# Mutating a helical minibinder against a PD(D/E)XK endonuclease domain

The target was a PD(D/E)XK endonuclease domain-containing protein, possibly a single domain of it.

Target sequence: MAHETQITGAISELTAAKLMMEGMGWEVAKPLVPEVYDFLARDPVSGKAFRIQVKTLRIRTDRDNALVIYAKKGNGKPYTKDEIDYIVGVDGTRAFMFECEGLTEYWSTEQTAKKRWIELTAV

Its site had a helical face, where target I7, I11, L14, A17 and M21 offered nonpolar surface among the charged E4, K18 and E22. Alongside lay a target loop, K30 to P34, and the strand residue F39.

Starting binder, 64 residues: HKSFEEQKREAVPSGDERIFMRFLKSVVRARLRNRDAGNYERAHYLFGLALLSLILFTRVMAAQ

Backbone model:
Amino acid sequence: MAHETQITGAISELTAAKLMMEGMGWEVAKPLVPEVYDFLARDPVSGKAFRIQVKTLRIRTDRDNALVIYAKKGNGKPYTKDEIDYIVGVDGTRAFMFECEGLTEYWSTEQTAKKRWIELTAV
Amino acid sequence: HKSFEEQKREAVPSGDERIFMRFLKSVVRARLRNRDAGNYERAHYLFGLALLSLILFTRVMAAQ
Repeated sequence: MAHETQITGAISELTAAKLMMEGMGWEVAKPLVPEVYDFLARDPVSGKAFRIQVKTLRIRTDRDNALVIYAKKGNGKPYTKDEIDYIVGVDGTRAFMFECEGLTEYWSTEQTAKKRWIELTAV
Repeated sequence: HKSFEEQKREAVPSGDERIFMRFLKSVVRARLRNRDAGNYERAHYLFGLALLSLILFTRVMAAQ
């Protein structure tokens, strides 16, 4: 039986795929067998393909409503640039995409995120 | 008798959104069970079903 956090994460994956297709116009492929990344996504304009990891974005109300994405693997180690290219943090029906930097946590504010990260919105 | 127990109404999505989310979660649970059991082809089908359903539902809601 799946736990609620696993279900929330799976819904975040669906949302990310939808937003990448509808908001970015990317081709999105899901690996049949689980990999370190959740999707391979290709920008048809540039022809470049990227390894995408999806996480659920959290809002820390105890930290002035900071936006945070926790990016640890099951072994406690961060995702690395050798494994994935971008992280997509999903908050409900919106998401932010940013480069993997090898960090275990990525923090921002609402205002700064719109400047630093790529916001994905539904069409 | 519990006739005086006040029903607390949480802030919830509309009835249609609530029904859809229940459906979506059930499909996601089935996908995760199949993935964990090594039934990757069925898990992949269920992922596609969930994604298609999400896209269609949001387009139907936007059309209203």

The binder met this site with helices 2 and 3. All structures and binding effects described here were computed, not measured. Each design was made by mutating the best binder so far, called the working design, and was compared with it.

## Helix 3 along the target loop and helical face

The first design changed E to F at position 41, where the glutamate had only grazed target L32. The variant showed greatly reduced predicted binding. It could not be placed reliably on the target, and so slight an original contact did not explain the loss.

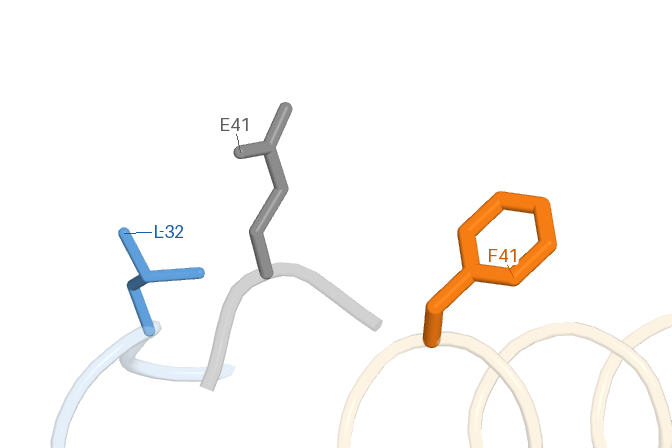
E to F at position 41, laid onto the earlier pose near target L32, with the old side chain gray, the new one orange and target residues blue. In every panel, a dashed line is a polar contact in that particular model; the text counts only contacts that most of the models share.

The next design combined F to K at position 47 with I to E at position 55. Binder F47 had rested against target L14, K30 and F39, and binder I55 against target K18. Following these mutations, modelled binding fell sharply, and no dependable pose emerged. Putting charges into a nonpolar contact surface was probably costly, though the two effects could not be separated.

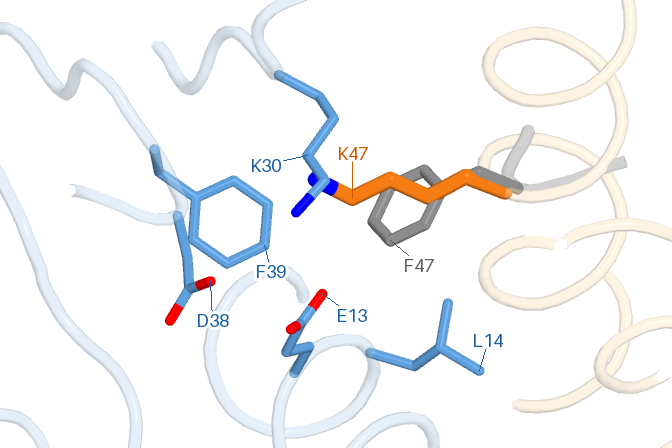
F to K at position 47, laid onto the earlier pose among target E13, L14, K30, D38 and F39.

S to G at position 53 replaced a residue with no lasting target contact. Affinity was estimated to be far lower than that of the working design, and the binder's placement became uncertain. Glycine makes a backbone more flexible, so it may have destabilized helix 3.

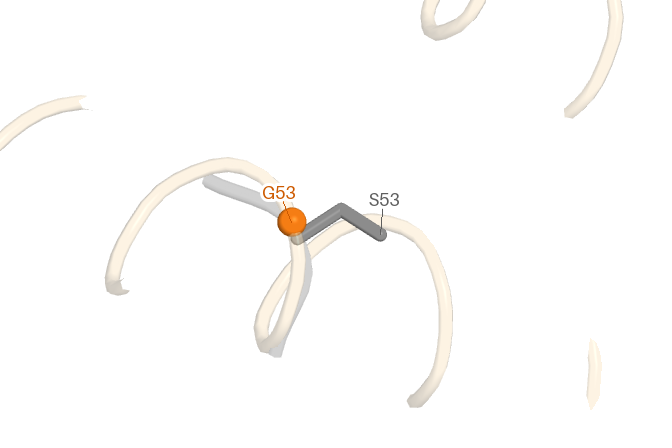
S to G at position 53, laid onto the earlier pose, with no target residue near enough to draw.

## Around target I7 and the loop

R to S at position 29 came with E to Q at position 41. The arginine had lain against target I7, while the glutamate had brushed target L32. By the model's reckoning, this was a much weaker binder, without a well-defined pose. Serine lacks arginine's long aliphatic stem, but either mutation could have been responsible.

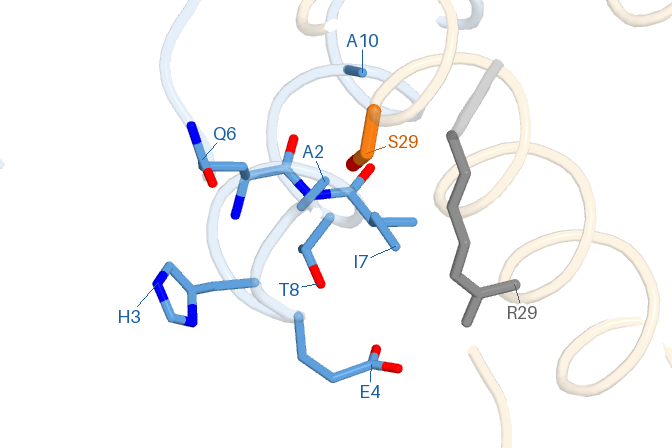
R to S at position 29, laid onto the earlier pose near target residues including E4, Q6 and I7.

L to V at position 32 shortened a side chain nestled against target A2, Q6 and I7. The variant showed a large drop in computed binding, and its position on the target was unresolved. Valine reaches less far and suits helices less well, either of which might have mattered.

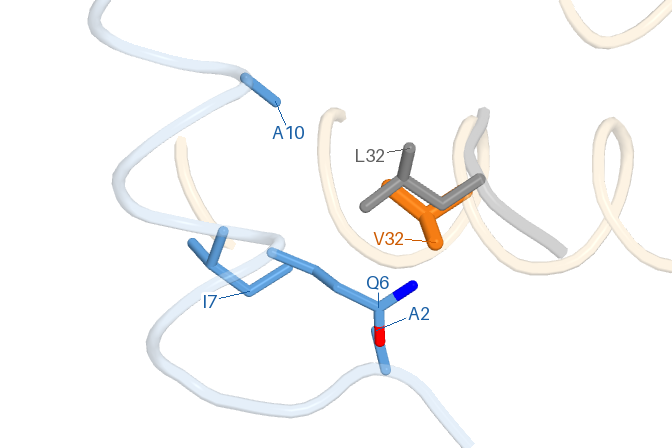
L to V at position 32, with target A2, Q6, I7 and A10.

Y to F at position 40 removed the hydroxyl from a ring that covered target V33 and P34. After this mutation, predicted binding was greatly reduced, with no trustworthy pose. This suggested a role for the hydroxyl, although the contacts showed no hydrogen bond to the target to account for it.

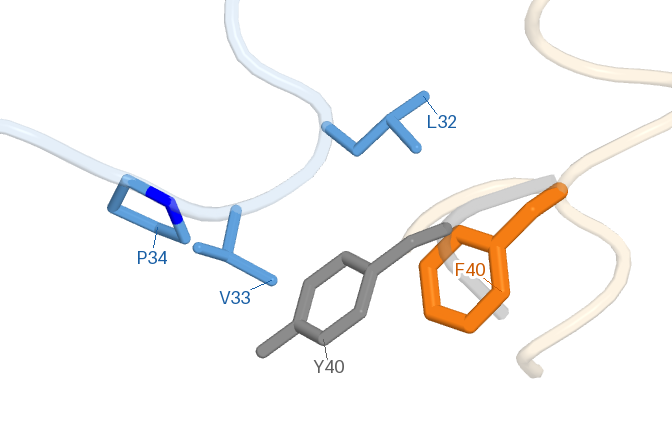
Y to F at position 40, with target L32, V33 and P34.

F to R at position 47 replaced the ring lying among target L14, K30 and F39. Estimated affinity was far below that of the working design, and no convincing complex formed in the model. Like the earlier lysine, arginine probably sacrificed nonpolar packing while bringing positive charge toward target K30.

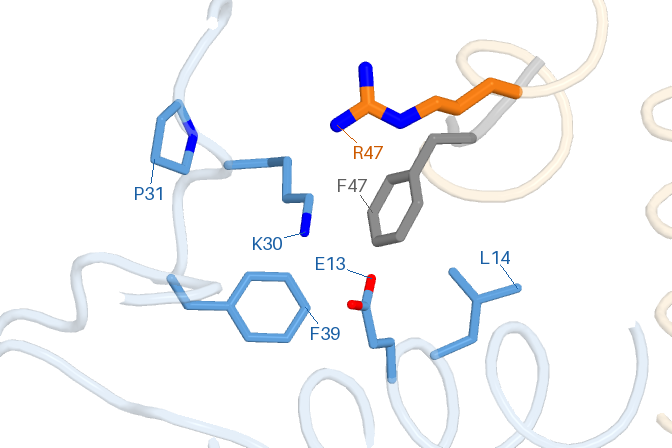
F to R at position 47, with target E13, L14, K30, P31 and F39.

H to N at position 44 changed a residue that leaned on target K30 and L32. The model rated the variant about as good a binder as the working design, and it was not adopted. The asparagine still touched target L32 and hydrogen-bonded to the backbone of target P31 and L32, plausibly offsetting the lost packing against target K30.

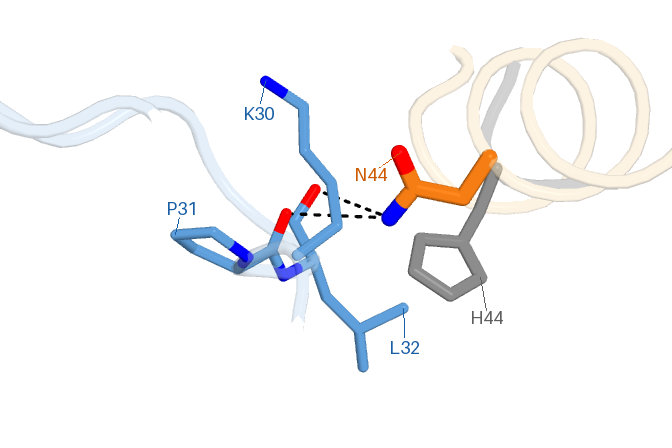
H to N at position 44, with target K30, P31 and L32.

## Both ends of the helical face

I to K at position 55 altered a residue resting on target K18. The variant showed much poorer predicted binding. The lysine still met target K18, but binder K25 lost target I11, and binder L32 lost target A2 and I7. Disturbed packing, perhaps worsened by adjacent positive charges, may have shifted the binder enough to loosen helix 2.

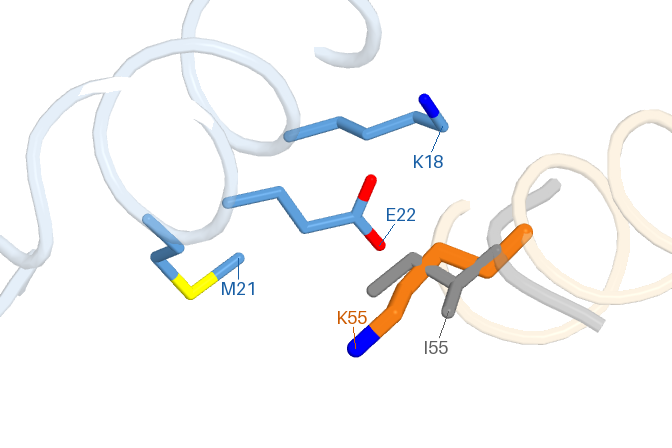
I to K at position 55, with target K18, M21 and E22.

R to M at position 29 exchanged the arginine beside target I7 for an uncharged chain. Following the mutation, computed binding dropped steeply, and the pose was indeterminate. Methionine should suit an isoleucine neighbour, so arginine apparently contributed something beyond that contact.

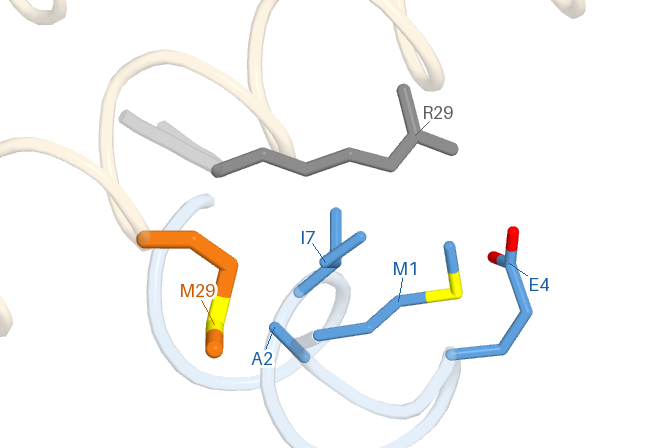
R to M at position 29, laid onto the earlier pose near target M1, A2, E4 and I7.

## The margins of the interface

I to V at position 19 trimmed a helix 2 residue that had no persistent target contact. Affinity was estimated to be higher than that of the working design, and the mutation was carried forward. Valine made no persistent contact either, so any explanation, such as altered packing within the binder, remained speculative.

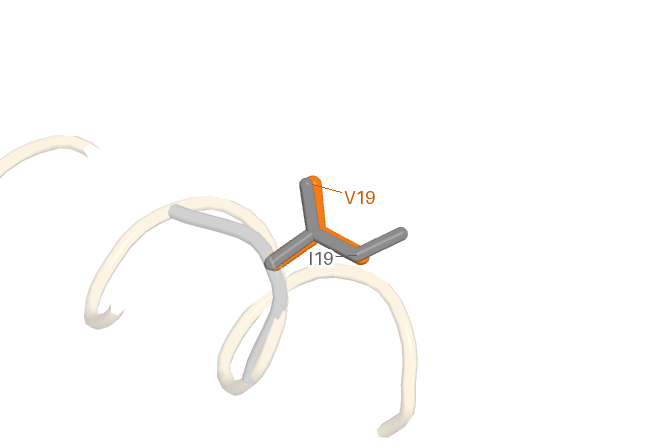
I to V at position 19, with no target residue near enough to draw.

E to N at position 41 replaced the glutamate that skimmed target L32. By the model's reckoning, this bound far more weakly than the new working design, and it had no reliable pose. Asparagine is a poorer helix former, but that could not account for the earlier phenylalanine result, leaving this position's sensitivity unexplained.

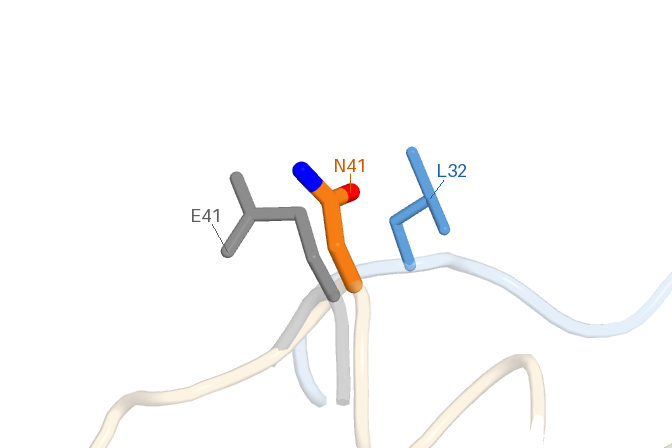
E to N at position 41, with target L32.

## The target helix from E4 to K18

L to A at position 54 cut back a side chain seated on target L14 and K18. The variant showed severely reduced binding in the prediction. Alanine scarcely reached target K18, and binder K25 lost both its salt bridge to target E4 and its contact with target I7. The leucine's bulk probably helped seat both helices.

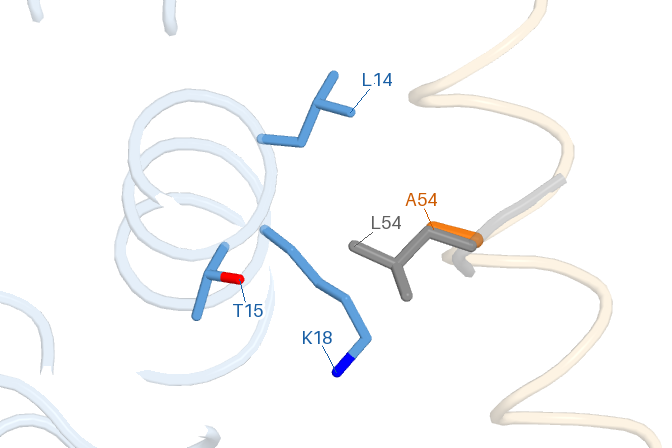
L to A at position 54, with target L14, T15 and K18.

K to E at position 25 reversed the charge of a residue that paired with target E4 and lay across target I7 and I11. Following this mutation, predicted binding was reduced. The glutamate only brushed the two isoleucines, and binder L32 lost target A2. Trading a salt bridge for likely repulsion offered a reasonable explanation.

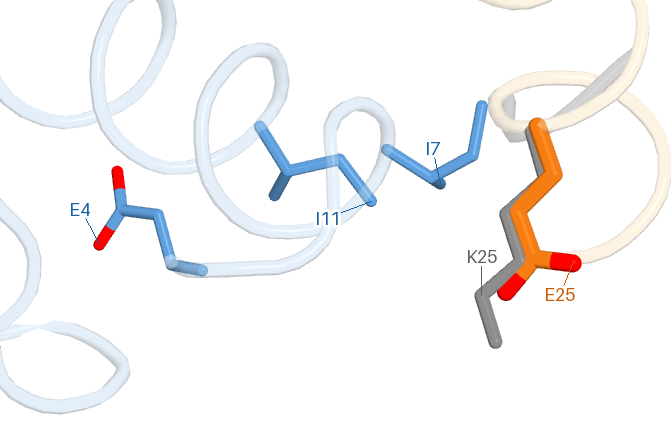
K to E at position 25, with target E4, I7 and I11.

L to V at position 24 was paired with R to W at position 29. The leucine had lightly touched target I11 and L14, and the arginine had rested on target I7. Estimated affinity was much lower than the working design's, with no credible placement. Neither mutation was isolated, though the loss matched the other designs lacking binder R29.

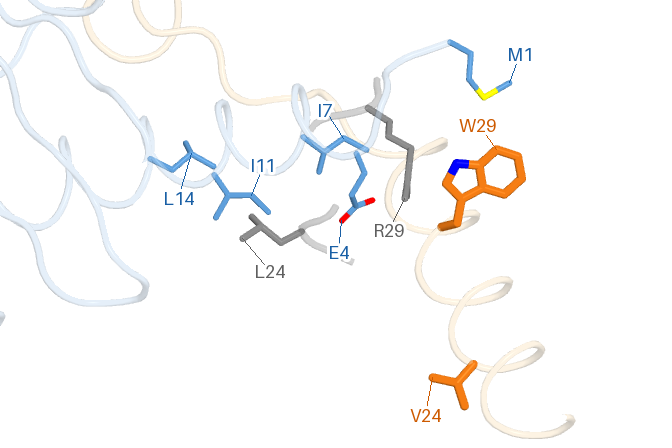
R to W at position 29 and L to V at position 24, laid onto the earlier pose near target M1, E4, I7, I11 and L14.

## The target loop and its neighbours

Y to M at position 40 replaced the ring over target V33 and P34 with a flexible chain. The model judged this a far weaker binder. Methionine held no stable target contact, and binder H44 and F47 both lost target K30. Together with the phenylalanine result, this suggested that the whole tyrosine helped hold helix 3 against the loop.

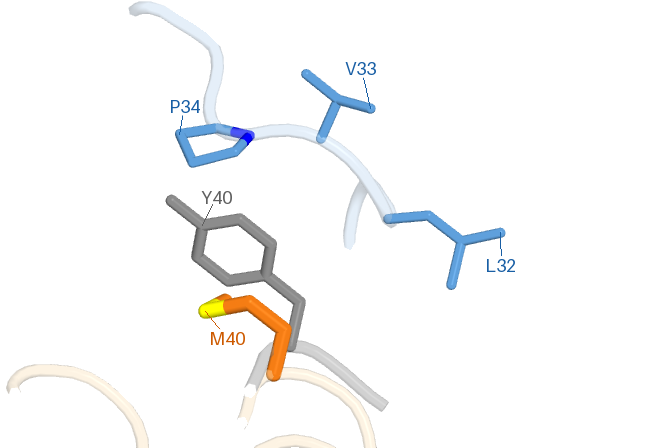
Y to M at position 40, with target L32, V33 and P34.

R to Y at position 31 replaced an arginine that sat close to the likewise positive target K30. The variant showed improved predicted binding and became the working design. Tyrosine lightly touched target A10, E13 and K30, while binder H44 gained a hydrogen bond to the target K30 backbone and binder F47 gained contact with target E13. Relieving charge repulsion probably let these neighbours settle closer.

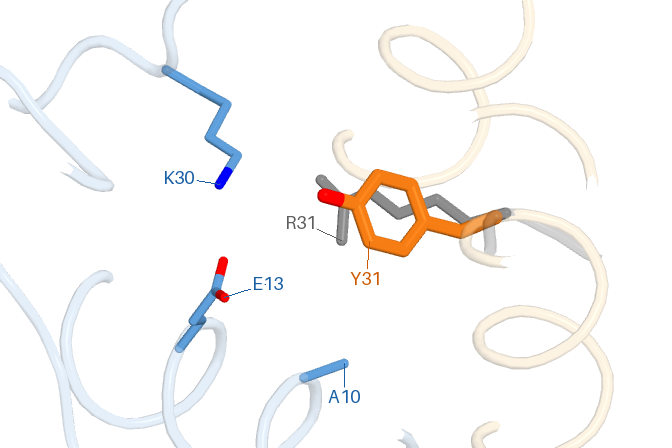
R to Y at position 31, with target A10, E13 and K30.

E to Y at position 41 came with L to R at position 52. The glutamate had grazed target L32, and the leucine had made no sustained target contact. Following both mutations, modelled binding was enhanced, and both were kept. Binder Y41 still only grazed target L32, and binder R52 found no regular target partner. The contacts did not explain the gain, and neither mutation could be credited alone.

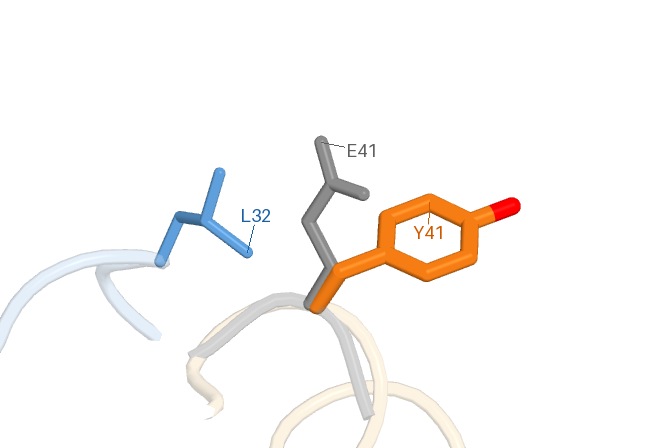
E to Y at position 41, with target L32.

## The whole interface

The best design carried I to V at position 19, R to Y at position 31, E to Y at position 41 and L to R at position 52. It was predicted to bind far better than the starting binder, with a confidently modelled interface.

Final sequence: HKSFEEQKREAVPSGDERVFMRFLKSVVRAYLRNRDAGNYYRAHYLFGLALRSLILFTRVMAAQ

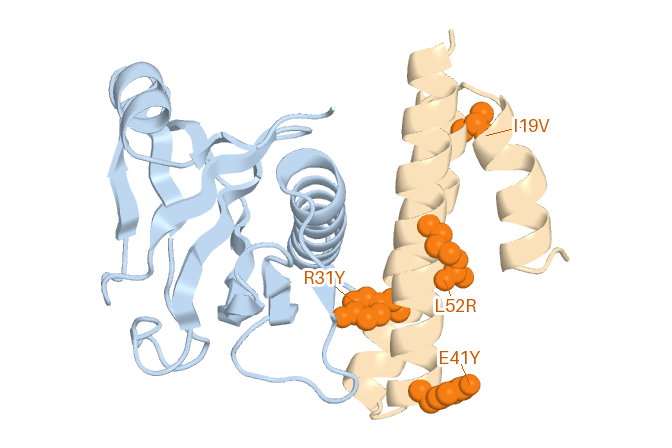
The final complex, with the target pale blue, the binder pale orange and the side chains that differ from the start as orange spheres.

The predictions favored a nonpolar stripe on binder helix 3, made of F47, A50, L51, L54 and I55 and flanked by T58, covering the area around target L14 and the aliphatic stem of target K18. Within it, they preferred a ring at position 47, leucine's bulk at 54 and an uncharged chain at 55. Against the target loop, they favored tyrosine at binder position 40 and accepted histidine or asparagine at 44, both able to hydrogen-bond to the loop backbone.

On helix 2, they favored binder K25, V28, R29 and L32 gathered around target I7, with the positive charge at position 25 facing target E4 and neutral tyrosine at 31 near target K30. They argued against positive charge beside target K30 or K18, negative charge beside target E4, shorter side chains at binder positions 32 and 54, and glycine at 53. Marginal positions also called for care, since replacing binder E41 was favored only as tyrosine, together with arginine at position 52.